Client: The target is bacterial acetolactate synthase: MNPHTLAQPAFAQHTLHIHAQPRPEVMERVLRVVRHRGFNLCALNMEQDCQQLRITVTVESVRPIQQLWSQLVKLVDVSRVDALEQQPRIRA

The starting minibinder is: GPKSDKVRLQLEVLQPEPGGILEIYYRIRGKKRVIPGFYRIRFPREGDSEEAARRLKERMQEAVEAIVRDIIRQARRFHEEEVAEAAAQ

Folding the sequences together gives this model.
Amino acid sequence: MNPHTLAQPAFAQHTLHIHAQPRPEVMERVLRVVRHRGFNLCALNMEQDCQQLRITVTVESVRPIQQLWSQLVKLVDVSRVDALEQQPRIRA
Amino acid sequence: GPKSDKVRLQLEVLQPEPGGILEIYYRIRGKKRVIPGFYRIRFPREGDSEEAARRLKERMQEAVEAIVRDIIRQARRFHEEEVAEAAAQ
Repeated sequence: MNPHTLAQPAFAQHTLHIHAQPRPEVMERVLRVVRHRGFNLCALNMEQDCQQLRITVTVESVRPIQQLWSQLVKLVDVSRVDALEQQPRIRA
Repeated sequence: GPKSDKVRLQLEVLQPEPGGILEIYYRIRGKKRVIPGFYRIRFPREGDSEEAARRLKERMQEAVEAIVRDIIRQARRFHEEEVAEAAAQ
């Protein structure tokens, strides 16, 4: 077998931008969904003021990112979830 | 109140191996100052089996959630203090 023919199973990293109301429980719900849906948290950025909360999560999993996205958009106080392009595993 | 009253949290979770060391680096940025922080947690090894590795990973993931929750609470309190300070001036 030629080593170059092995496509490594990629635990692709995905980044989601979440727009939400700045309520205390929103971030806890986001983190719980991430874990419950089988995604590992890699990075988190949060920016909050009195009017809005913006969350950027970077996660990895063997599962399709759509499984996480579909649950996040249903959360109370979350108004929008944007997905960035899928990236191959570049930092594990 | 000022429209620039923002708090920003940046954190990165490092689990480079199934070897039981978890590192979390973070920065909480407010209007006038930055609070950096760092966690490094060693988890006990419970054997070489696949089951032991799975349990270790699960414990590390649970710790990540708990630590990140505490950091977010810290960031929120920091923000509240900055807002209160600005209002008092």

Consultant: All structures and outcomes here are model predictions, so experiments might show different effects on binding.

Client: The first step changes the binder by p.Asp5Glu/p.Lys6Arg. What happens?

Consultant: Loop residue Asp5 grazes target Gln48 and Asp49, while Lys6, on the first strand, forms a salt bridge with target Glu47 near the like-charged Arg54. The modelled interaction gets weaker. Glu5 packs against Asp49, but Arg6 finds no lasting partner, so the lost bridge may be the cost. The starting design remains the running best.

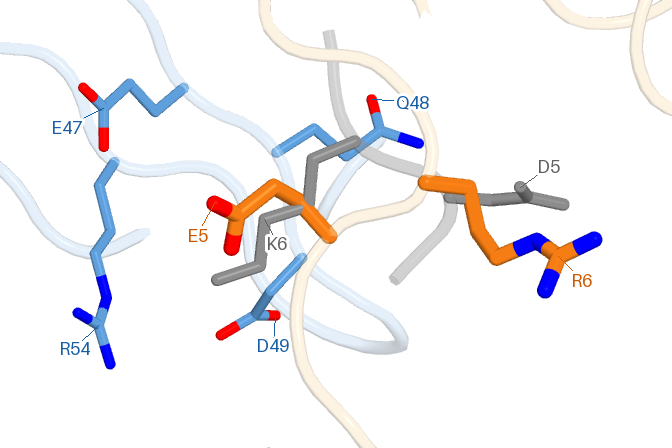
p.Asp5Glu/p.Lys6Arg near target Glu47, Gln48, Asp49 and Arg54, with old side chains gray, new ones orange and target residues blue. Throughout, dashed lines are the polar contacts of just the one model drawn; the text goes by what most predictions agree on, which may be fewer bonds.

Client: What about p.Leu9Lys/p.Leu11Phe?

Consultant: These strand leucines lie against target Met46 and Leu44 respectively, and hydrogen-bond to them backbone to backbone, as in a β-sheet. The variant scores far below the running best and is dropped. No reliable pose emerges; charge at a greasy site, a bulky ring, or both could be responsible.

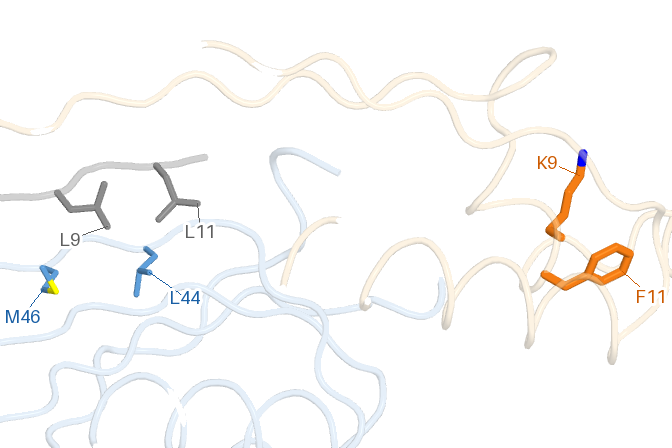
p.Leu9Lys/p.Leu11Phe overlaid on the earlier pose, beside target Leu44 and Met46.

Client: And p.Leu9Lys/p.Glu12Ser?

Consultant: Leu9 rests on target Met46, while Glu12, further along the strand, only brushes target Cys42 and Ala43. This is computed to be highly unfavorable, again without a dependable pose, and is discarded. The shared lysine is the likelier cause, since burying charge is costly, but it is not tested alone.

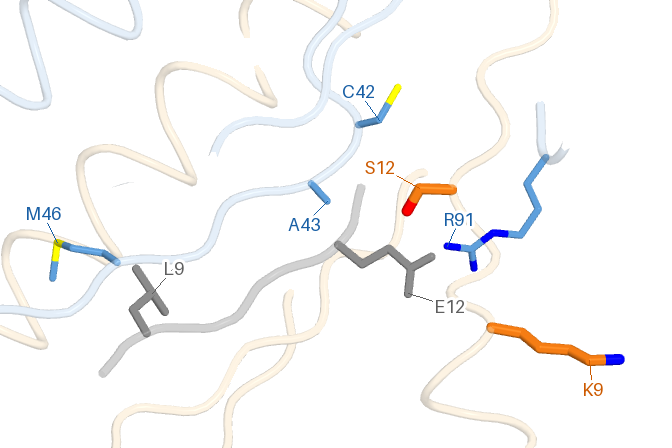
p.Leu9Lys/p.Glu12Ser overlaid on the earlier pose, near target Cys42, Ala43 and Met46.

Client: How does p.Lys57Asn/p.Arg69Lys fare in the helix?

Consultant: Lys57 skims target Asn40, and Arg69 forms a salt bridge with target Glu28. The pair is expected to enhance affinity and becomes the running best. Asn57 just reaches target Arg35, and Lys69 has no steady partner. The binder shifts, losing some helix contacts but bringing its Leu9 against target Met27 and Leu44. That extra nonpolar packing may help, though neither change can be credited separately.

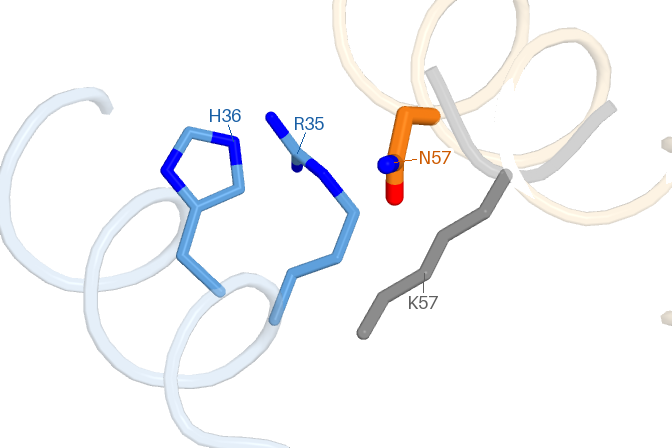
p.Lys57Asn near target Arg35 and His36, with the old binder overlaid on the new pose.

Client: What does p.Leu11Trp/p.Glu12Met do?

Consultant: Leu11 pairs with and packs against target Leu44; Glu12 lightly touches target Cys42 and Ala43. The modelled interaction gets much weaker, so neither is kept. With no trustworthy pose to inspect, I can only suspect that tryptophan crowds the strand pairing.

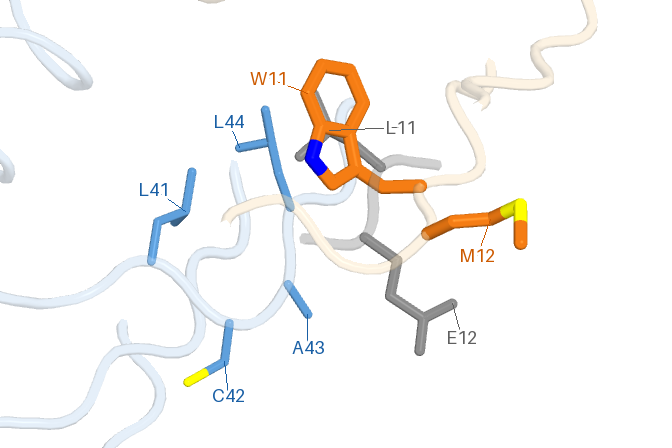
p.Leu11Trp/p.Glu12Met beside target Leu41, Cys42, Ala43 and Leu44.

Client: And p.Val7Leu alone?

Consultant: Val7, on the strand, shares a backbone hydrogen bond with target Gln48. The variant scores about level with the running best, which stays. Leu7 keeps the bond and reaches target Met46, and binder Arg8 pairs with target Glu47, without evident gain. A backbone bond plausibly accommodates either side chain.

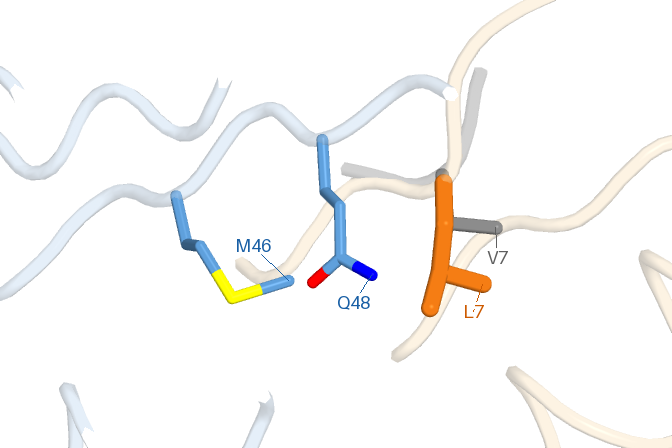
p.Val7Leu beside target Met46 and Gln48.

Client: What comes of p.Pro18Glu/p.His79Phe?

Consultant: Neither Pro18, in a loop, nor His79, in the helix, has a steady target contact. The pair is computed to be favorable and is carried forward. The new residues also lack partners, so any effect seems indirect. As the pose shifts, binder Glu65 regains a salt bridge with target Arg35 and binder Val68 settles on target Leu31, while Leu9 gives up its added packing.

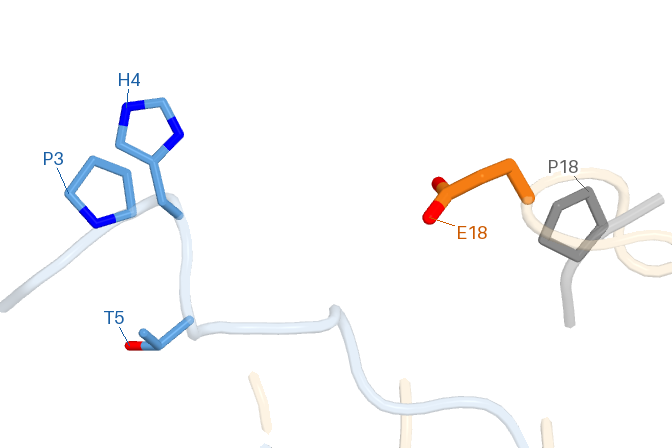
p.Pro18Glu with target Pro3, His4 and Thr5.

Client: Next is p.Gly20Leu.

Consultant: Gly20 sits on the second strand with no stable hold on the target. The modelled interaction gets stronger, making this the running best. Leu20 makes no steady contact either, but the pose moves: binder Leu11 trades packing on target Leu44 for Leu41, and binder Gln61 hydrogen-bonds to the backbone of target Phe39 and Leu41. Leucine suits strands better than flexible glycine, so it may steady the fold.

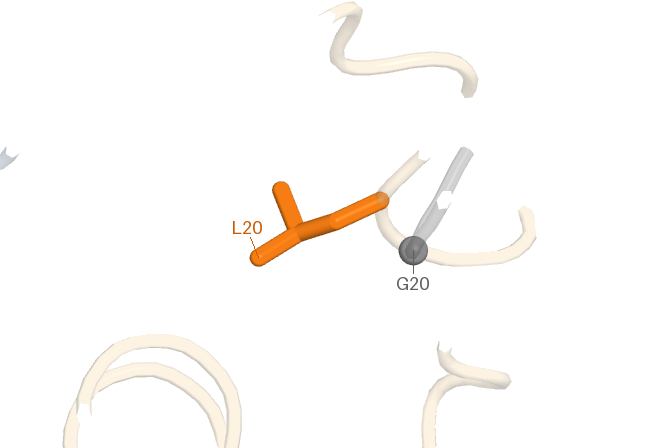
p.Gly20Leu with the old binder overlaid on the new pose and no target residue close enough to draw.

Client: How about p.Leu9Ser/p.Leu11Tyr?

Consultant: Besides their backbone bonds, Leu9 covers target Met46 and Leu11 covers target Leu41 and Ala43. This is expected to reduce affinity sharply and is set aside. The strand's bonds survive, but Ser9 no longer packs on Met46, Tyr11 moves onto target Leu44, and binder Glu62 loses its salt bridge with target Arg35. Backbone pairing apparently needs well-fitting nonpolar side chains too.

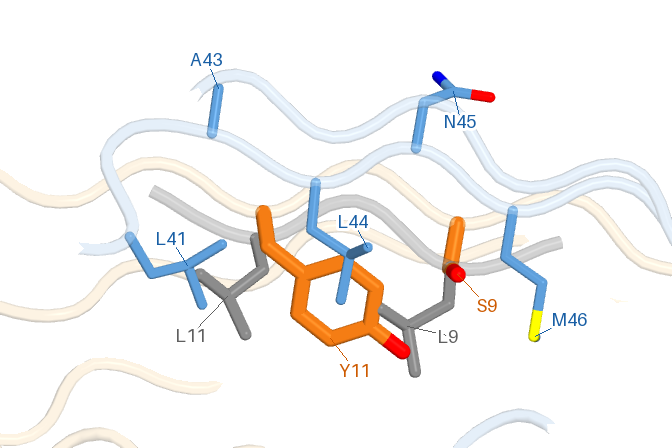
p.Leu9Ser/p.Leu11Tyr beside target Leu41, Ala43, Leu44 and Met46.

Client: What happens in the loops with p.Ser4Arg/p.Gln15His?

Consultant: Ser4 has no regular partner, and Gln15 grazes target Glu60. Predicted affinity is essentially unchanged, so the running best stands. Arg4 only brushes target Asp49 and His15 holds nothing, probably too peripheral to matter. A new hydrogen bond from binder Asn57 to target Asn40 brings no clear benefit.

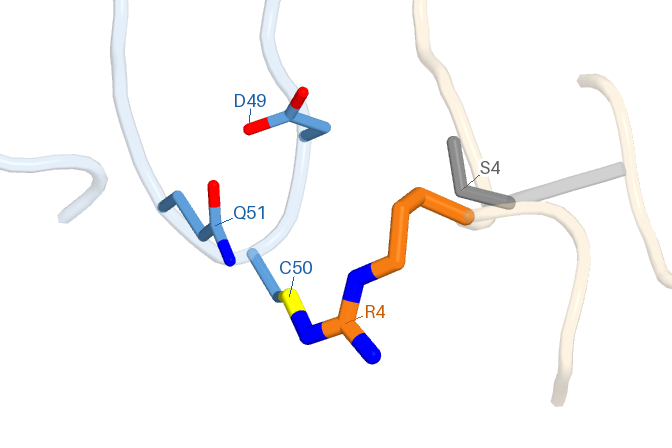
p.Ser4Arg near target Asp49, Cys50 and Gln51.

Client: And p.Ser4Tyr/p.Gln10Glu?

Consultant: Ser4 is free of the target, while strand residue Gln10 skims target Leu44 and Asn45. The pair is computed to be neutral and is not adopted. Tyr4 stays free and Glu10 skims the same residues, suggesting neither carries much load.

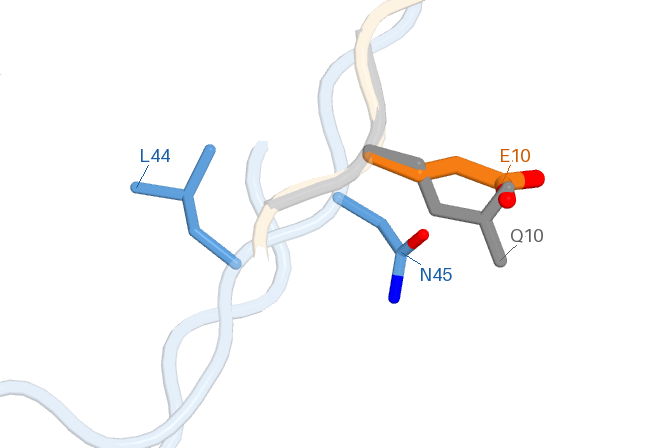
p.Gln10Glu beside target Leu44 and Asn45.

Client: What of p.Gln10Trp/p.Val13Phe?

Consultant: Gln10 has only those light contacts, whereas Val13 packs on target Cys42 and bonds to its backbone. The variant scores below the running best and is left behind. Trp10 lies against target Asn45, but Phe13 merely grazes target Leu41 and Cys42, and the backbone bond is gone. The ring may pry this end of the strand loose.

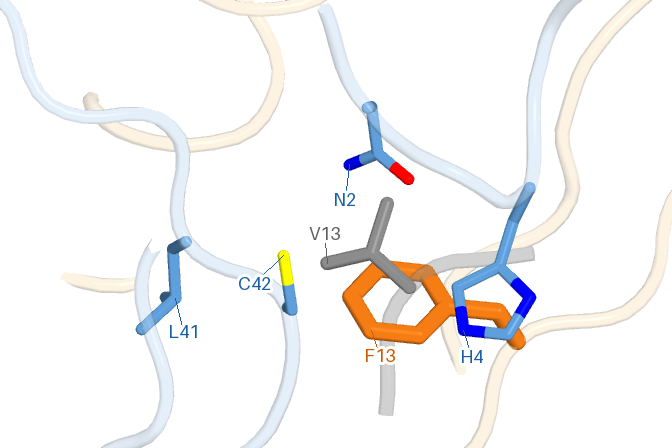
p.Val13Phe near target Leu41 and Cys42.

Client: How does p.Lys6Phe/p.Leu9Glu do?

Consultant: Lys6 now only brushes target Gln48, while Leu9 still pairs with and covers target Met46. The result is computed to be strongly unfavorable and is not kept. The binder sits differently, with neither new residue holding the target. Carboxylate against methionine is a poor match, making Glu9 the main suspect.

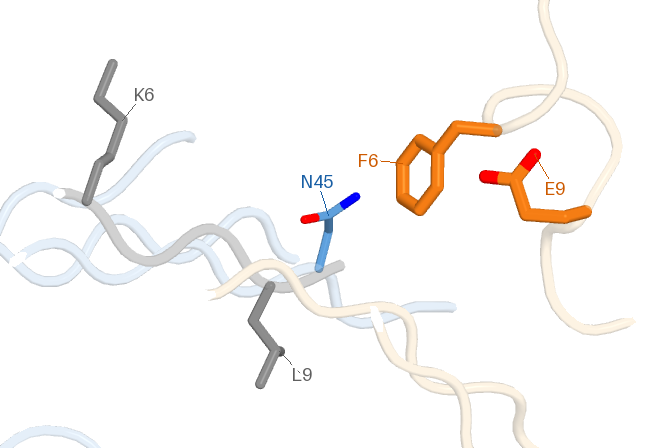
p.Lys6Phe/p.Leu9Glu near target Asn45, with the old binder overlaid on the new pose.

Client: And p.Ile72Val/p.Arg76Ile in the helix?

Consultant: Ile72 rests on target Pro24 and Met27, and Arg76 just reaches Pro24. The modelled interaction stays about the same, as does the running best. Val72 contacts target Pro24 and Met46, and Ile76 packs on Pro24. One nonpolar arrangement seems to substitute for another.

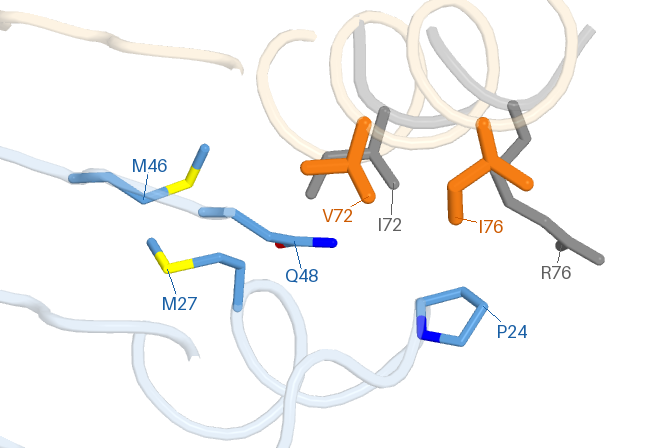
p.Ile72Val/p.Arg76Ile near target Pro24, Met27 and Met46.

Client: What does p.Val7Leu do on the current running best?

Consultant: Here Val7 packs on target Met46 as well as bonding to target Gln48. The variant scores on a par, so valine stays. Leu7 keeps the backbone bond without the packing, suggesting that this side-chain contact matters little.

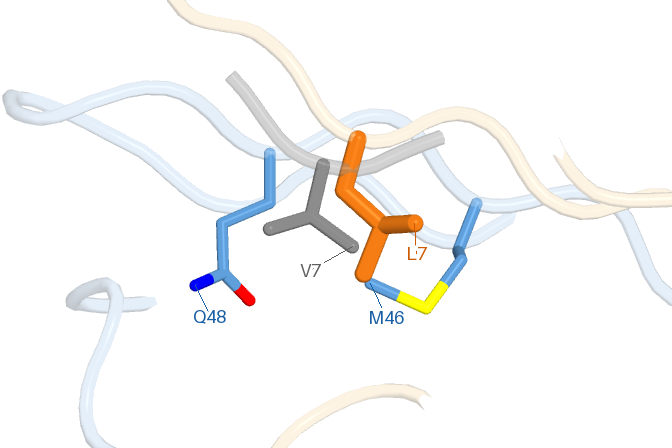
p.Val7Leu beside target Met46 and Gln48.

Client: And combined, as p.Val7Leu/p.Val13Trp?

Consultant: The valines pair with target Gln48 and Cys42 respectively, and pack on target Met46 and Cys42. Affinity is expected to fall steeply, and the pair is discarded. Leu7 keeps those contacts. Trp13 lies on target Leu41 and Cys42 but loses the backbone bond, and the shifted binder's Leu9 stops packing on Met46. Since p.Val7Leu alone is neutral, tryptophan's bulk is the likely cause.

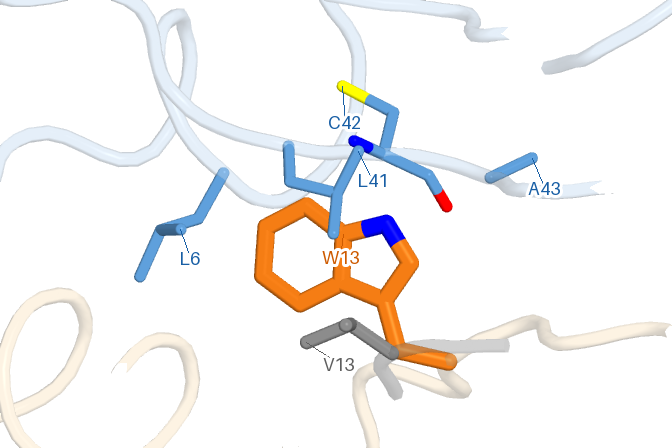
p.Val13Trp near target Leu41, Cys42 and Ala43.

Client: What about p.Leu9Asn/p.Val13Arg?

Consultant: Leu9 and Val13 hold target Met46 and Cys42 through both backbone and side chain. The modelled interaction becomes far weaker, so neither change is retained. The binder takes another pose, where neither replacement has a steady partner. Polar groups probably cannot replace the nonpolar packing.

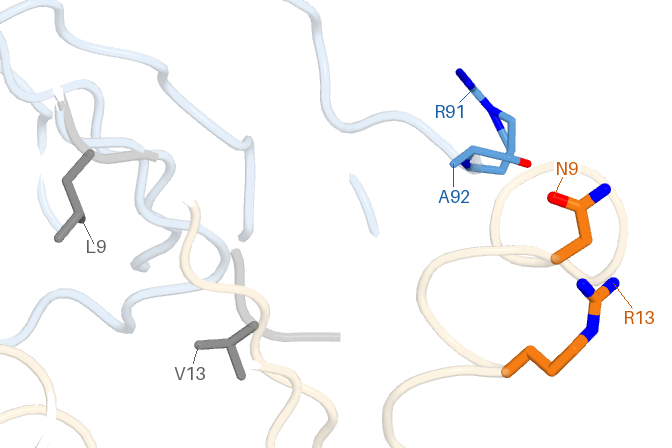
p.Leu9Asn/p.Val13Arg near target Arg91 and Ala92, with the old binder overlaid on the new pose.

Client: Which design is best overall?

Consultant: The one carrying p.Pro18Glu/p.Gly20Leu/p.Lys57Asn/p.Arg69Lys/p.His79Phe, which scores far above the start and has a confidently predicted interface: GPKSDKVRLQLEVLQPEEGLILEIYYRIRGKKRVIPGFYRIRFPREGDSEEAARRLNERMQEAVEAIVKDIIRQARRFFEEEVAEAAAQ

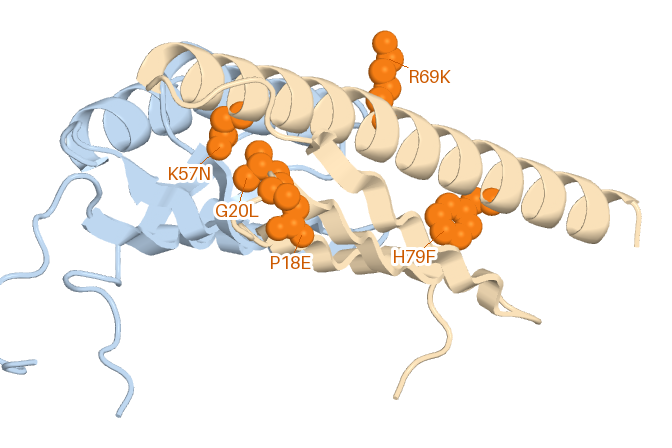
The final complex, with the target pale blue, the binder pale orange and side chains that differ from the start as orange spheres.

Client: So what does this target want from a binder?

Consultant: The predictions favor a strand whose positions 7, 9, 11 and 13 pair with the backbone of target Gln48, Met46, Leu44 and Cys42. They favor leucine at 9 and 11 and compact valine at 13, while 7 accepts either. Binder Arg8 adds a salt bridge with target Glu47.

Alongside, the favored helix lays nonpolar Val64, Val68 and Ile72 over target Leu41, Leu31, Met27 and Pro24. Binder Gln61 hydrogen-bonds to the target's backbone, and acidic Glu62 and Glu65 meet target Arg35. Most of these helix positions are never varied, so their importance is inferred from contacts.

The predictions argue against polar or charged residues at 9, aromatic rings at 11, and large side chains at 13, although these all come in paired changes. They favor preserving that strand and exploring positions outside the main contacts, such as 20, where a change may improve how the whole binder sits.